# Mutations in a minibinder against an Mrr domain-containing protein

A single tyrosine, set among aliphatic and acidic side chains, distinguished the binding site on the target, a restriction endonuclease type IV Mrr domain-containing protein from Nitrososphaerota. A 67-residue minibinder faced this site with its second and third helices. All structures and effects described here came from computational prediction, and none was measured.

Target sequence: MKNKLKTALSAIKSGAPIEEASRDVDWKDFEGLVAEILESKNFEVIRNFRMRKPTMEIDVVGIHLGVAVLIDCKHWKRMTNSALEKIVQRQIDRVKHYVTNTDEVVAAPVIVTLYQEETKFVSKVPIVPIIQFSSFIDEFYGNLEEIRTIEK

Starting binder sequence: QKLSELSESELAAIAAALGDVKKKLKAMKGLSKEEKSKARKRIIRELAESGVESSKAALKAVRKLLQ

Co-folded model of the target and the binder:
């Protein structure tokens, strides 16, 4: 399964049609890569974090230096701007619920995609292709005042 | 021992950063919500630059201070 994700990323980097390159990518492998990148940078990582009342699930939570990064993983087909706006709003709602129901004071919603989207931000929520996610995390604290955060 | 993996200067820098965080958090009392948010984010950015992340114990201490 990781081999299919590596193959897809290599093909996308080489200019292959995105829909074809991503056809067989497993969402568990995609989330696993996101989690591995965060762990490699000393984040405390929780996968598939469930909250109740109402029921919500966050694909990947990374906690480091007093900030929780709450990630929704989108590993399939390109999205219309309207679909992306809905995805972003849902992630914002999850992050609001998270700060209410945990001890974390500062949390940031992030969307990680398989593909490079034209839109890099929606409502100041970063839309980050997986191939740029490592660099995004390296620069995260320097950009913290410019990205969407939800605080307790 | 994680302490044996760090130089004396690295440990001193971490201790100074933690002390500075405590002072800055105390100074935030009385600020508006927006001012507190900006100050907290600046503190977090400065911590990322300080090398505190090289110690797991220091990371735990920072997390508790910022909560």
């Amino acid at each position: 399964m990781k081999n299919k994700l590596k193959t897809a990323l290599s093909a996308i980097k080489s200019g292959a049609p995105i829909e074809e390159a991503s056809r067989d990518v497993d969402w568990k492998d995609f989330e696993g890569l996101v989690a591995e990148i965060l762990e490699s940078k000393n984040f405390e990582v929780i996968r598939n974090f469930r909250m109740r009342k109402p029921t919500m699930e966050i694909d990947v939570v990374g906690i480091h230096l007093g900030v929780a990064v709450l990630i929704d993983c989108k590993h399939w087909k390109r999205m219309t701007n309207s679909a992306l706006e809905k995805i972003v709003q849902r992630q914002i709602d999850r992050v609001k619920h998270y700060v209410t129901n945990t001890d974390e004071v500062v949390a940031a919603p992030v969307i990680v995609t398989l593909y490079q989207e034209e839109t890099k931000f929606v409502s100041k929520v970063p839309i980050v292709p997986i191939i740029q996610f490592s660099s995004f995390i390296d620069e995260f604290y320097g950009n913290l005042e410019e990205i969407r955060t939800i605080e307790k | 021992q994680k302490l044996s993996e760090l130089s004396e200067s690295e440990l001193a820098a971490i201790a100074a950063a933690l002390g500075d965080v405590k002072k800055k958090l105390k100074a935030m009392k009385g600020l508006s919500k927006e001012e507190k948010s900006k100050a907290r984010k600046r503190i977090i950015r400065e911590l990322a630059e300080s090398g505190v992340e090289s110690s797991k114990a220091a990371l735990k201490a920072v997390r508790k201070l910022l909560q």

(1) K41E altered binder Lys41 in helix 2, which lay against target Leu144, Glu145 and Thr149, hydrogen-bonded to Thr149 and formed a salt bridge with Glu151. Relative to the starting design, the mutation made a poorer predicted binder. The candidate could not be placed reliably on the target, plausibly because its new carboxylate faced two glutamates.

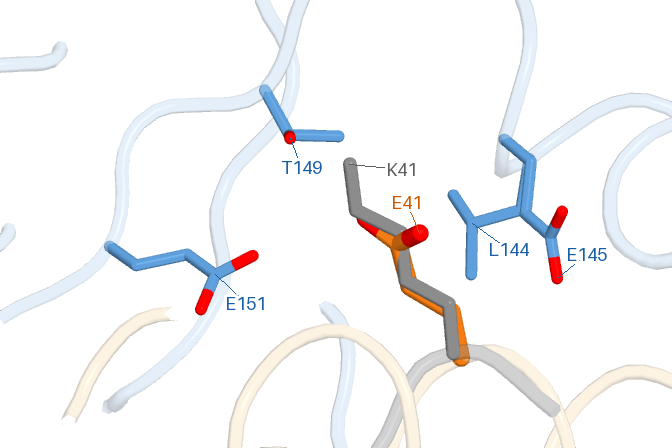
K41E overlaid on the earlier pose, with the old side chain gray, the new one orange, and target Leu144, Glu145, Thr149 and Glu151 blue. Only one of the repeated predictions is pictured each time, with dashes for its possible hydrogen bonds; the text goes by what most predictions agree on, which may be fewer bonds.

(2) L66E replaced binder Leu66, which rested on target Gly66 from the end of helix 3. Given this mutation, binding was expected to diminish. No dependable bound arrangement emerged. A glycine exposes backbone that a leucine can cover, whereas a charged group would probably be costly to strip of water there.

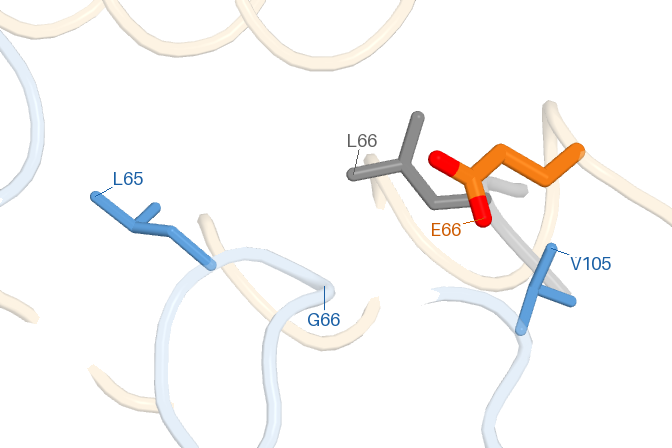
L66E overlaid on the earlier pose, beside target Leu65, Gly66 and Val105.

(3) K41N put a short, neutral amide in place of the binder lysine that reached target Leu144, Glu145, Thr149 and Glu151. Computed binding came out weaker than for the starting design. The candidate's placement was uncertain, but asparagine may have been too short to span these residues.

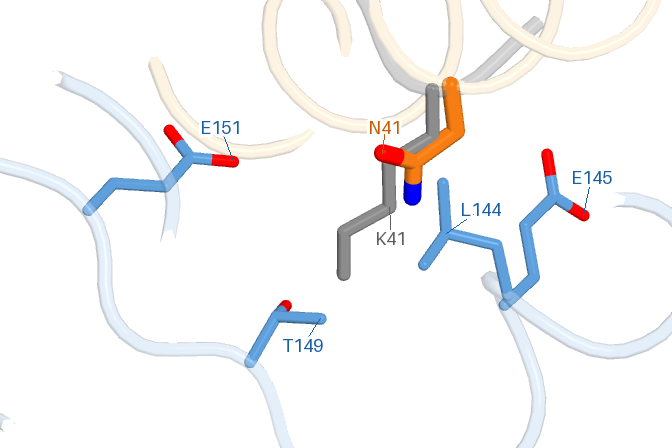
K41N with target Leu144, Glu145, Thr149 and Glu151.

(4) R42D reversed the charge of binder Arg42, a helix 2 residue that only grazed target Glu145. The result was greatly improved predicted binding, and the mutation was carried forward. Asp42 sat near the like charge of Glu145, which would ordinarily be unfavorable. Elsewhere, the backbone of binder Glu53 gained a hydrogen bond to target Asn42, and binder Arg45 lost contact with target Gly142. The local contacts did not explain the gain, which may have been indirect.

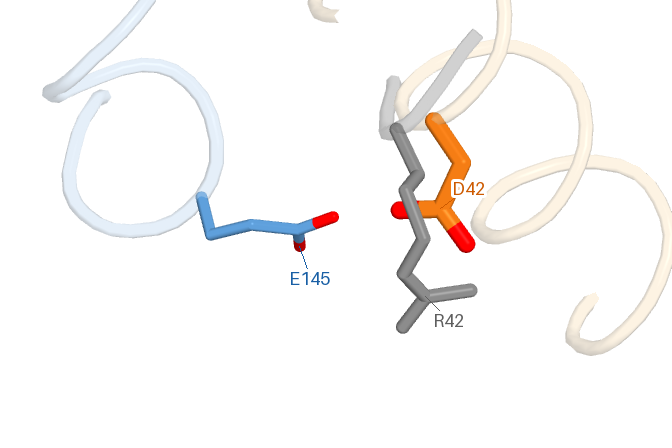
R42D with target Glu145.

(5) K60E changed binder Lys60 in helix 3, which had no persistent contact with the target. Predicted binding went down sharply from that of the best design so far. The complex was poorly defined, and no direct contact of the lysine accounted for the loss. Repulsion from nearby target Glu44 was one possible cause.

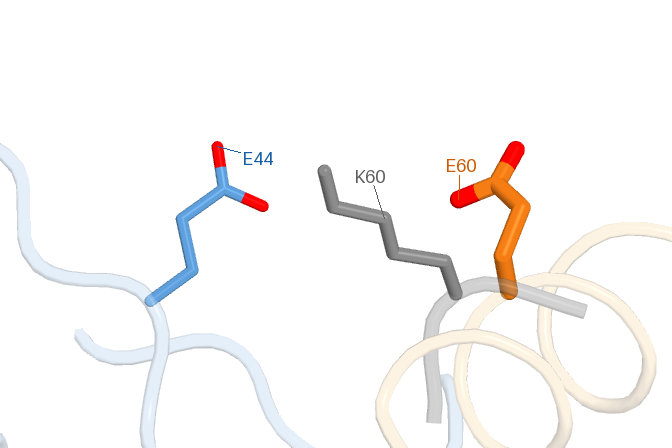
K60E with target Glu44.

(6) K41H exchanged binder Lys41, with its hydrogen bond to target Thr149 and salt bridge to Glu151, for histidine. This candidate was predicted to outperform the best design so far, and K41H was retained alongside R42D. His41 lay against target Leu144, Glu145, Thr149 and Glu151 and hydrogen-bonded to both glutamates. Its ring probably combined packing surface and hydrogen-bond donors in a way that neither glutamate nor asparagine could.

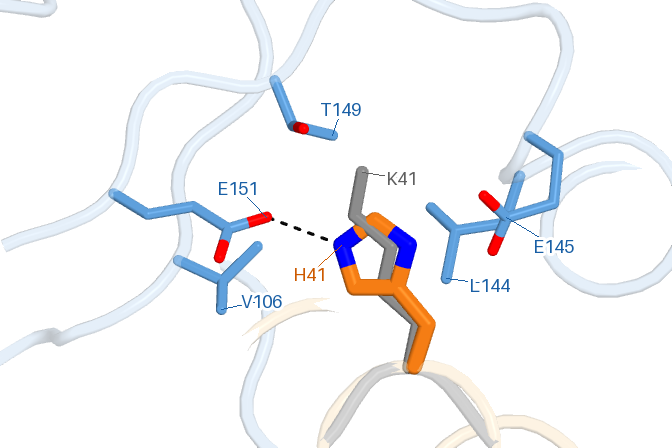
K41H with target Val106, Leu144, Glu145, Thr149 and Glu151.

(7) V62M lengthened binder Val62, which touched target Leu65 from helix 3. Relative to the best design so far, it made a poorer binder in the prediction. Met62 kept no stable contact with the target despite its greater reach, suggesting that the compact, branched valine fitted the leucine better than a flexible chain did.

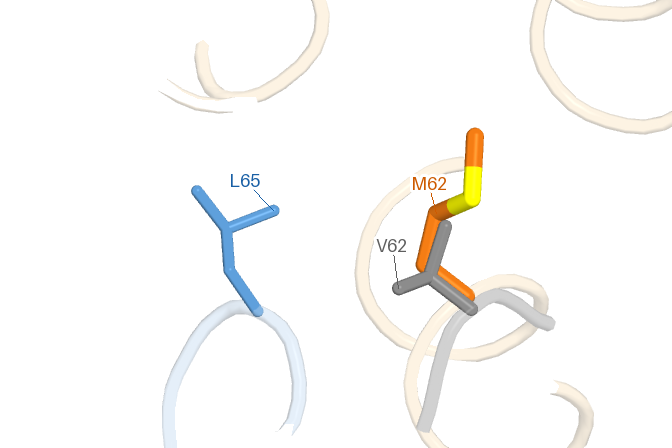
V62M with target Leu65.

(8) Q67K altered the binder's terminal Gln67, which contacted target Asp103 and hydrogen-bonded to Glu104. Given this mutation, binding was expected to be greatly diminished. Lys67 still touched Asp103 but lacked the hydrogen bond. Packing was also lost between binder Arg63 and target Glu44, and between binder Leu66 and target Gly66. The amide apparently held this end of the binder in place better than an added positive charge, even beside an acidic loop.

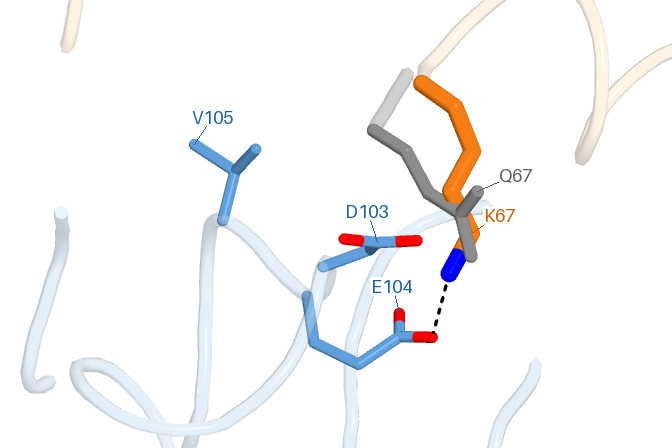
Q67K with target Asp103, Glu104 and Val105.

(9) L66G removed the side chain with which binder Leu66 covered target Gly66. Modelled binding came out far weaker than for the best design so far, and no convincing complex was obtained. Glycine may have loosened the helix end, and, like glutamate before it, lacked the leucine's hydrophobic surface.

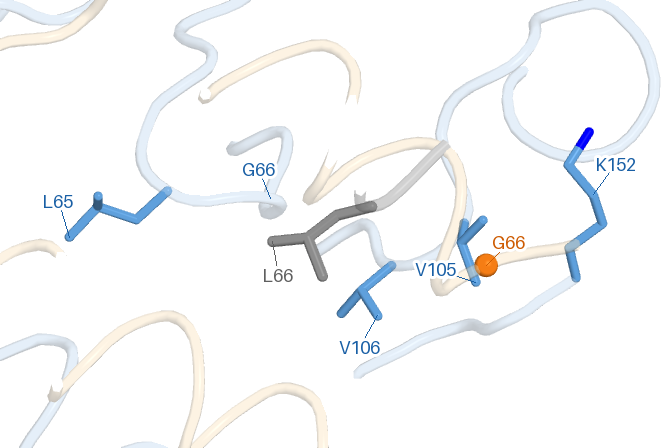
L66G overlaid on the earlier pose, beside target Leu65, Gly66, Val105, Val106 and Lys152.

(10) R63N shortened binder Arg63 in helix 3, which lay along target Glu44 and Ile63 and formed salt bridges with Glu44 and Glu104. On balance, predicted binding was essentially unaffected, and arginine was kept. Asn63 instead hydrogen-bonded to the backbone of target Leu65 and Gly66. These bonds to the loop seemed to compensate for the lost ion pairs.

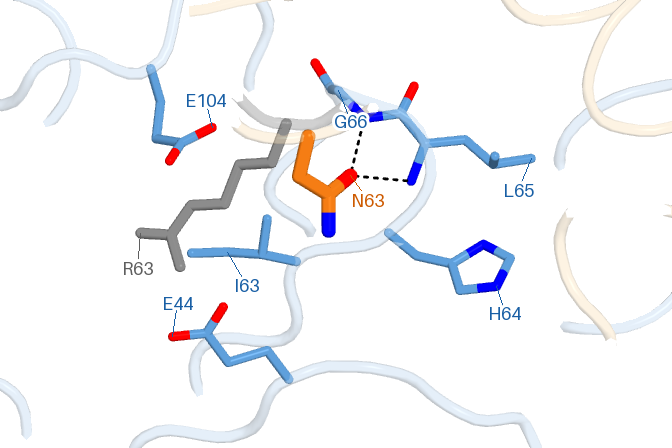
R63N with target Glu44, Ile63, His64, Leu65, Gly66 and Glu104.

(11) I44M replaced binder Ile44 in helix 2, which nestled against target Val67 and Tyr141. With methionine there, predicted binding fell steeply. The candidate had no well-defined position on the target. Hydrophobicity alone appeared insufficient, and the branched shape of isoleucine probably mattered.

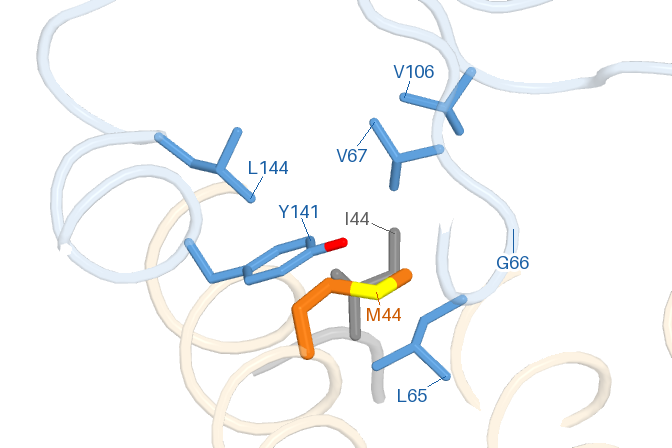
I44M with target Leu65, Val67, Val106, Tyr141 and Leu144.

(12) E53K reversed the charge of binder Glu53, a loop residue that touched target His64 and hydrogen-bonded through its backbone to Asn42. The binder bearing it outperformed the best design so far in the prediction, so E53K joined K41H+R42D. Lys53 kept the backbone bond and gave up the His64 contact. No new contact explained the gain, although a positive charge may have better suited the generally acidic site.

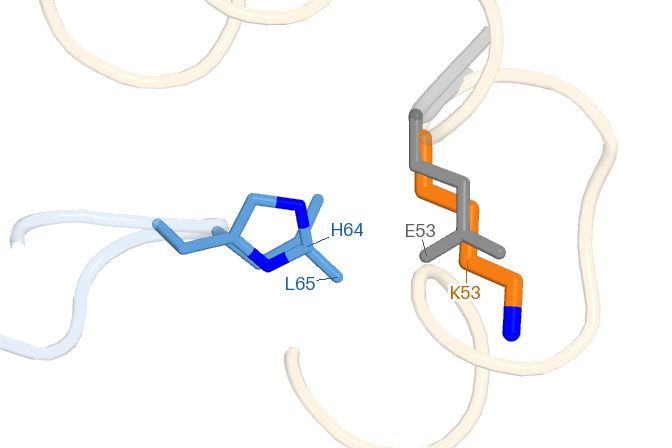
E53K with target His64 and Leu65.

(13) D42R restored the original arginine in place of binder Asp42, which by then had no lasting target contact. Relative to the best design so far, it made a roughly equivalent predicted binder, and aspartate stayed. Arg42 had no regular partner either, and binder Arg45 lost its packing against target Glu145. The earlier benefit of aspartate thus seemed to depend on the surrounding sequence.

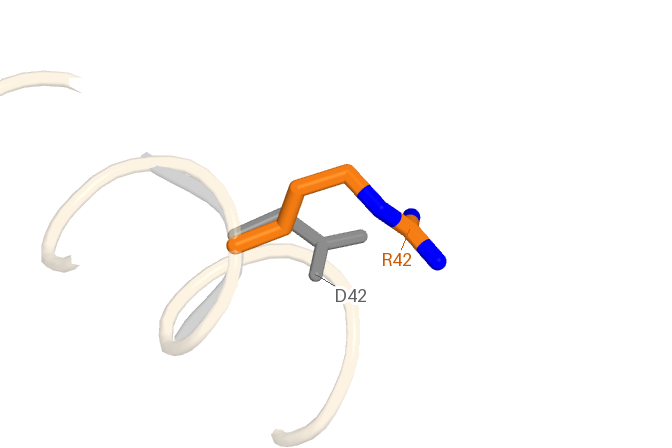
D42R, with no target residue close enough to be drawn.

(14) I44Y introduced an aromatic ring where binder Ile44 met target Val67 and Tyr141. Binding was expected to be much diminished. Tyr44 touched both residues as well as target Leu65, Gly66, Val106 and Leu144, but binder Arg40, His41 and Arg45 lost packing against target Val106, Glu151 and Glu145, respectively. The bulky ring probably gained its contacts at the expense of its neighbors.

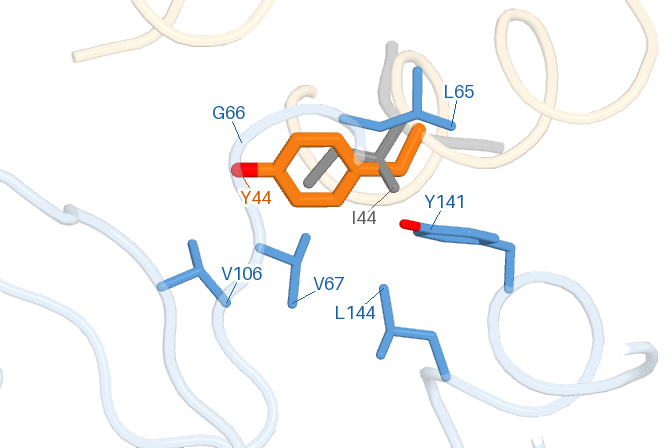
I44Y with target Leu65, Gly66, Val67, Val106, Tyr141 and Leu144.

(15) R45I replaced binder Arg45 in helix 2, which leaned on target Tyr141 and Glu145 and formed a salt bridge with the latter. Computed binding came out far weaker than for the best design so far. No reliable binding mode was found, consistent with a short nonpolar side chain being unable to pair with the glutamate.

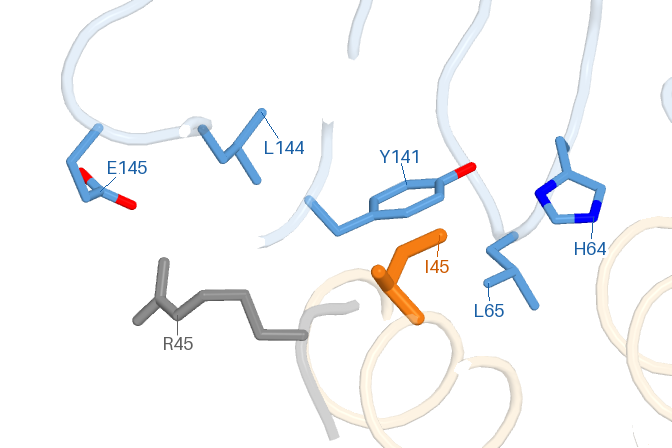
R45I overlaid on the earlier pose, with target residues including Tyr141, Leu144 and Glu145.

(16) R40S truncated binder Arg40, which stretched from helix 2 across target Val105 and Val106. The outcome was much poorer predicted binding, with the binder's position left unresolved. The arginine had probably served as a long packing surface for the two valines, a role that serine was too small to fill.

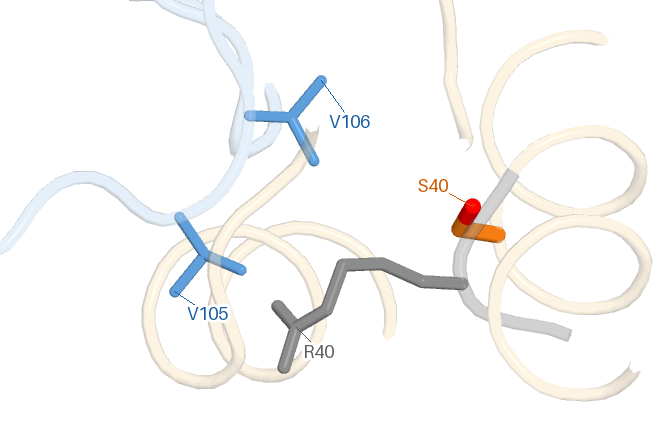
R40S overlaid on the earlier pose, beside target Val105 and Val106.

(17) R63Y substituted tyrosine for binder Arg63, which touched target Ile63 and paired with Glu44 and Glu104. Predicted binding dropped by a large margin, and the candidate's contacts could not be assigned with confidence. The rigid ring presumably reproduced neither the salt bridges of arginine nor the backbone hydrogen bonds of asparagine.

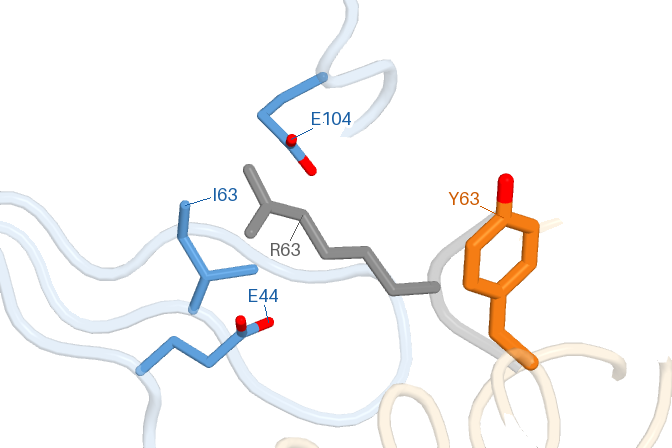
R63Y overlaid on the earlier pose, beside target Glu44, Ile63 and Glu104.

(18) R45K changed the shape but kept the charge of binder Arg45, the partner of target Tyr141 and Glu145. This candidate was predicted to underperform the best design so far severely, and it gave no trustworthy complex. Taken with R45I, this suggested a need for the flat guanidinium group, which can lie against a ring while donating hydrogen bonds to a carboxylate.

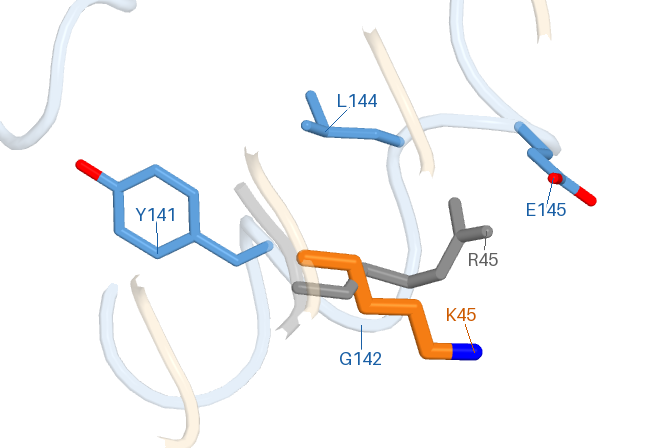
R45K with target Tyr141, Gly142, Leu144 and Glu145.

The best design overall was candidate 12, carrying K41H+R42D+E53K. It was predicted to bind far better than the starting design, and its interface was modelled with confidence.

Final binder sequence: QKLSELSESELAAIAAALGDVKKKLKAMKGLSKEEKSKARHDIIRELAESGVKSSKAALKAVRKLLQ

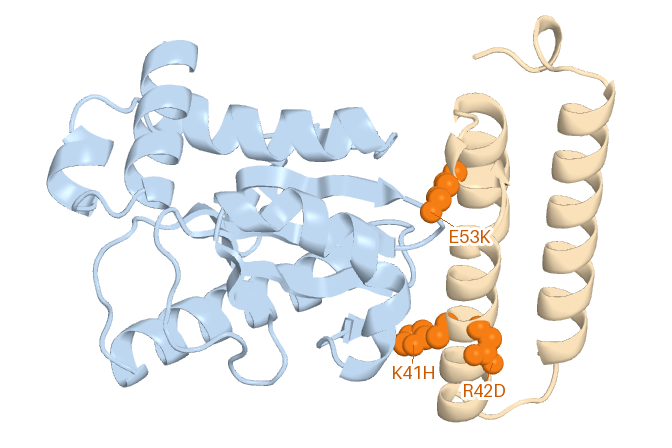
The final complex, with the target pale blue, the binder pale orange and the side chains that differ from the start as orange spheres.

On helix 2, the predictions favored a branched hydrophobic Ile44 against target Val67 and Tyr141, with Arg45 spanning target Tyr141 and Glu145. They also favored the long Arg40 over target Val105 and Val106, and His41 bonding to target Glu145 and Glu151. On helix 3, they favored compact Val62 and nonpolar Leu66 against target Leu65 and Gly66, followed by the amide of Gln67 at target Glu104. Binder position 63 accepted either arginine for salt bridges or asparagine for backbone hydrogen bonds, while the preference for aspartate at position 42 depended on context. The predictions disfavored glutamate at binder positions 41, 53, 60 and 66, longer or bulkier replacements at 44 and 62, tyrosine at 63, and very small residues at 40 and 66. Although the site was acidic, lysine was a poor predicted substitute at binder positions 45 and 67, where shape and hydrogen bonding appeared to matter more than charge alone.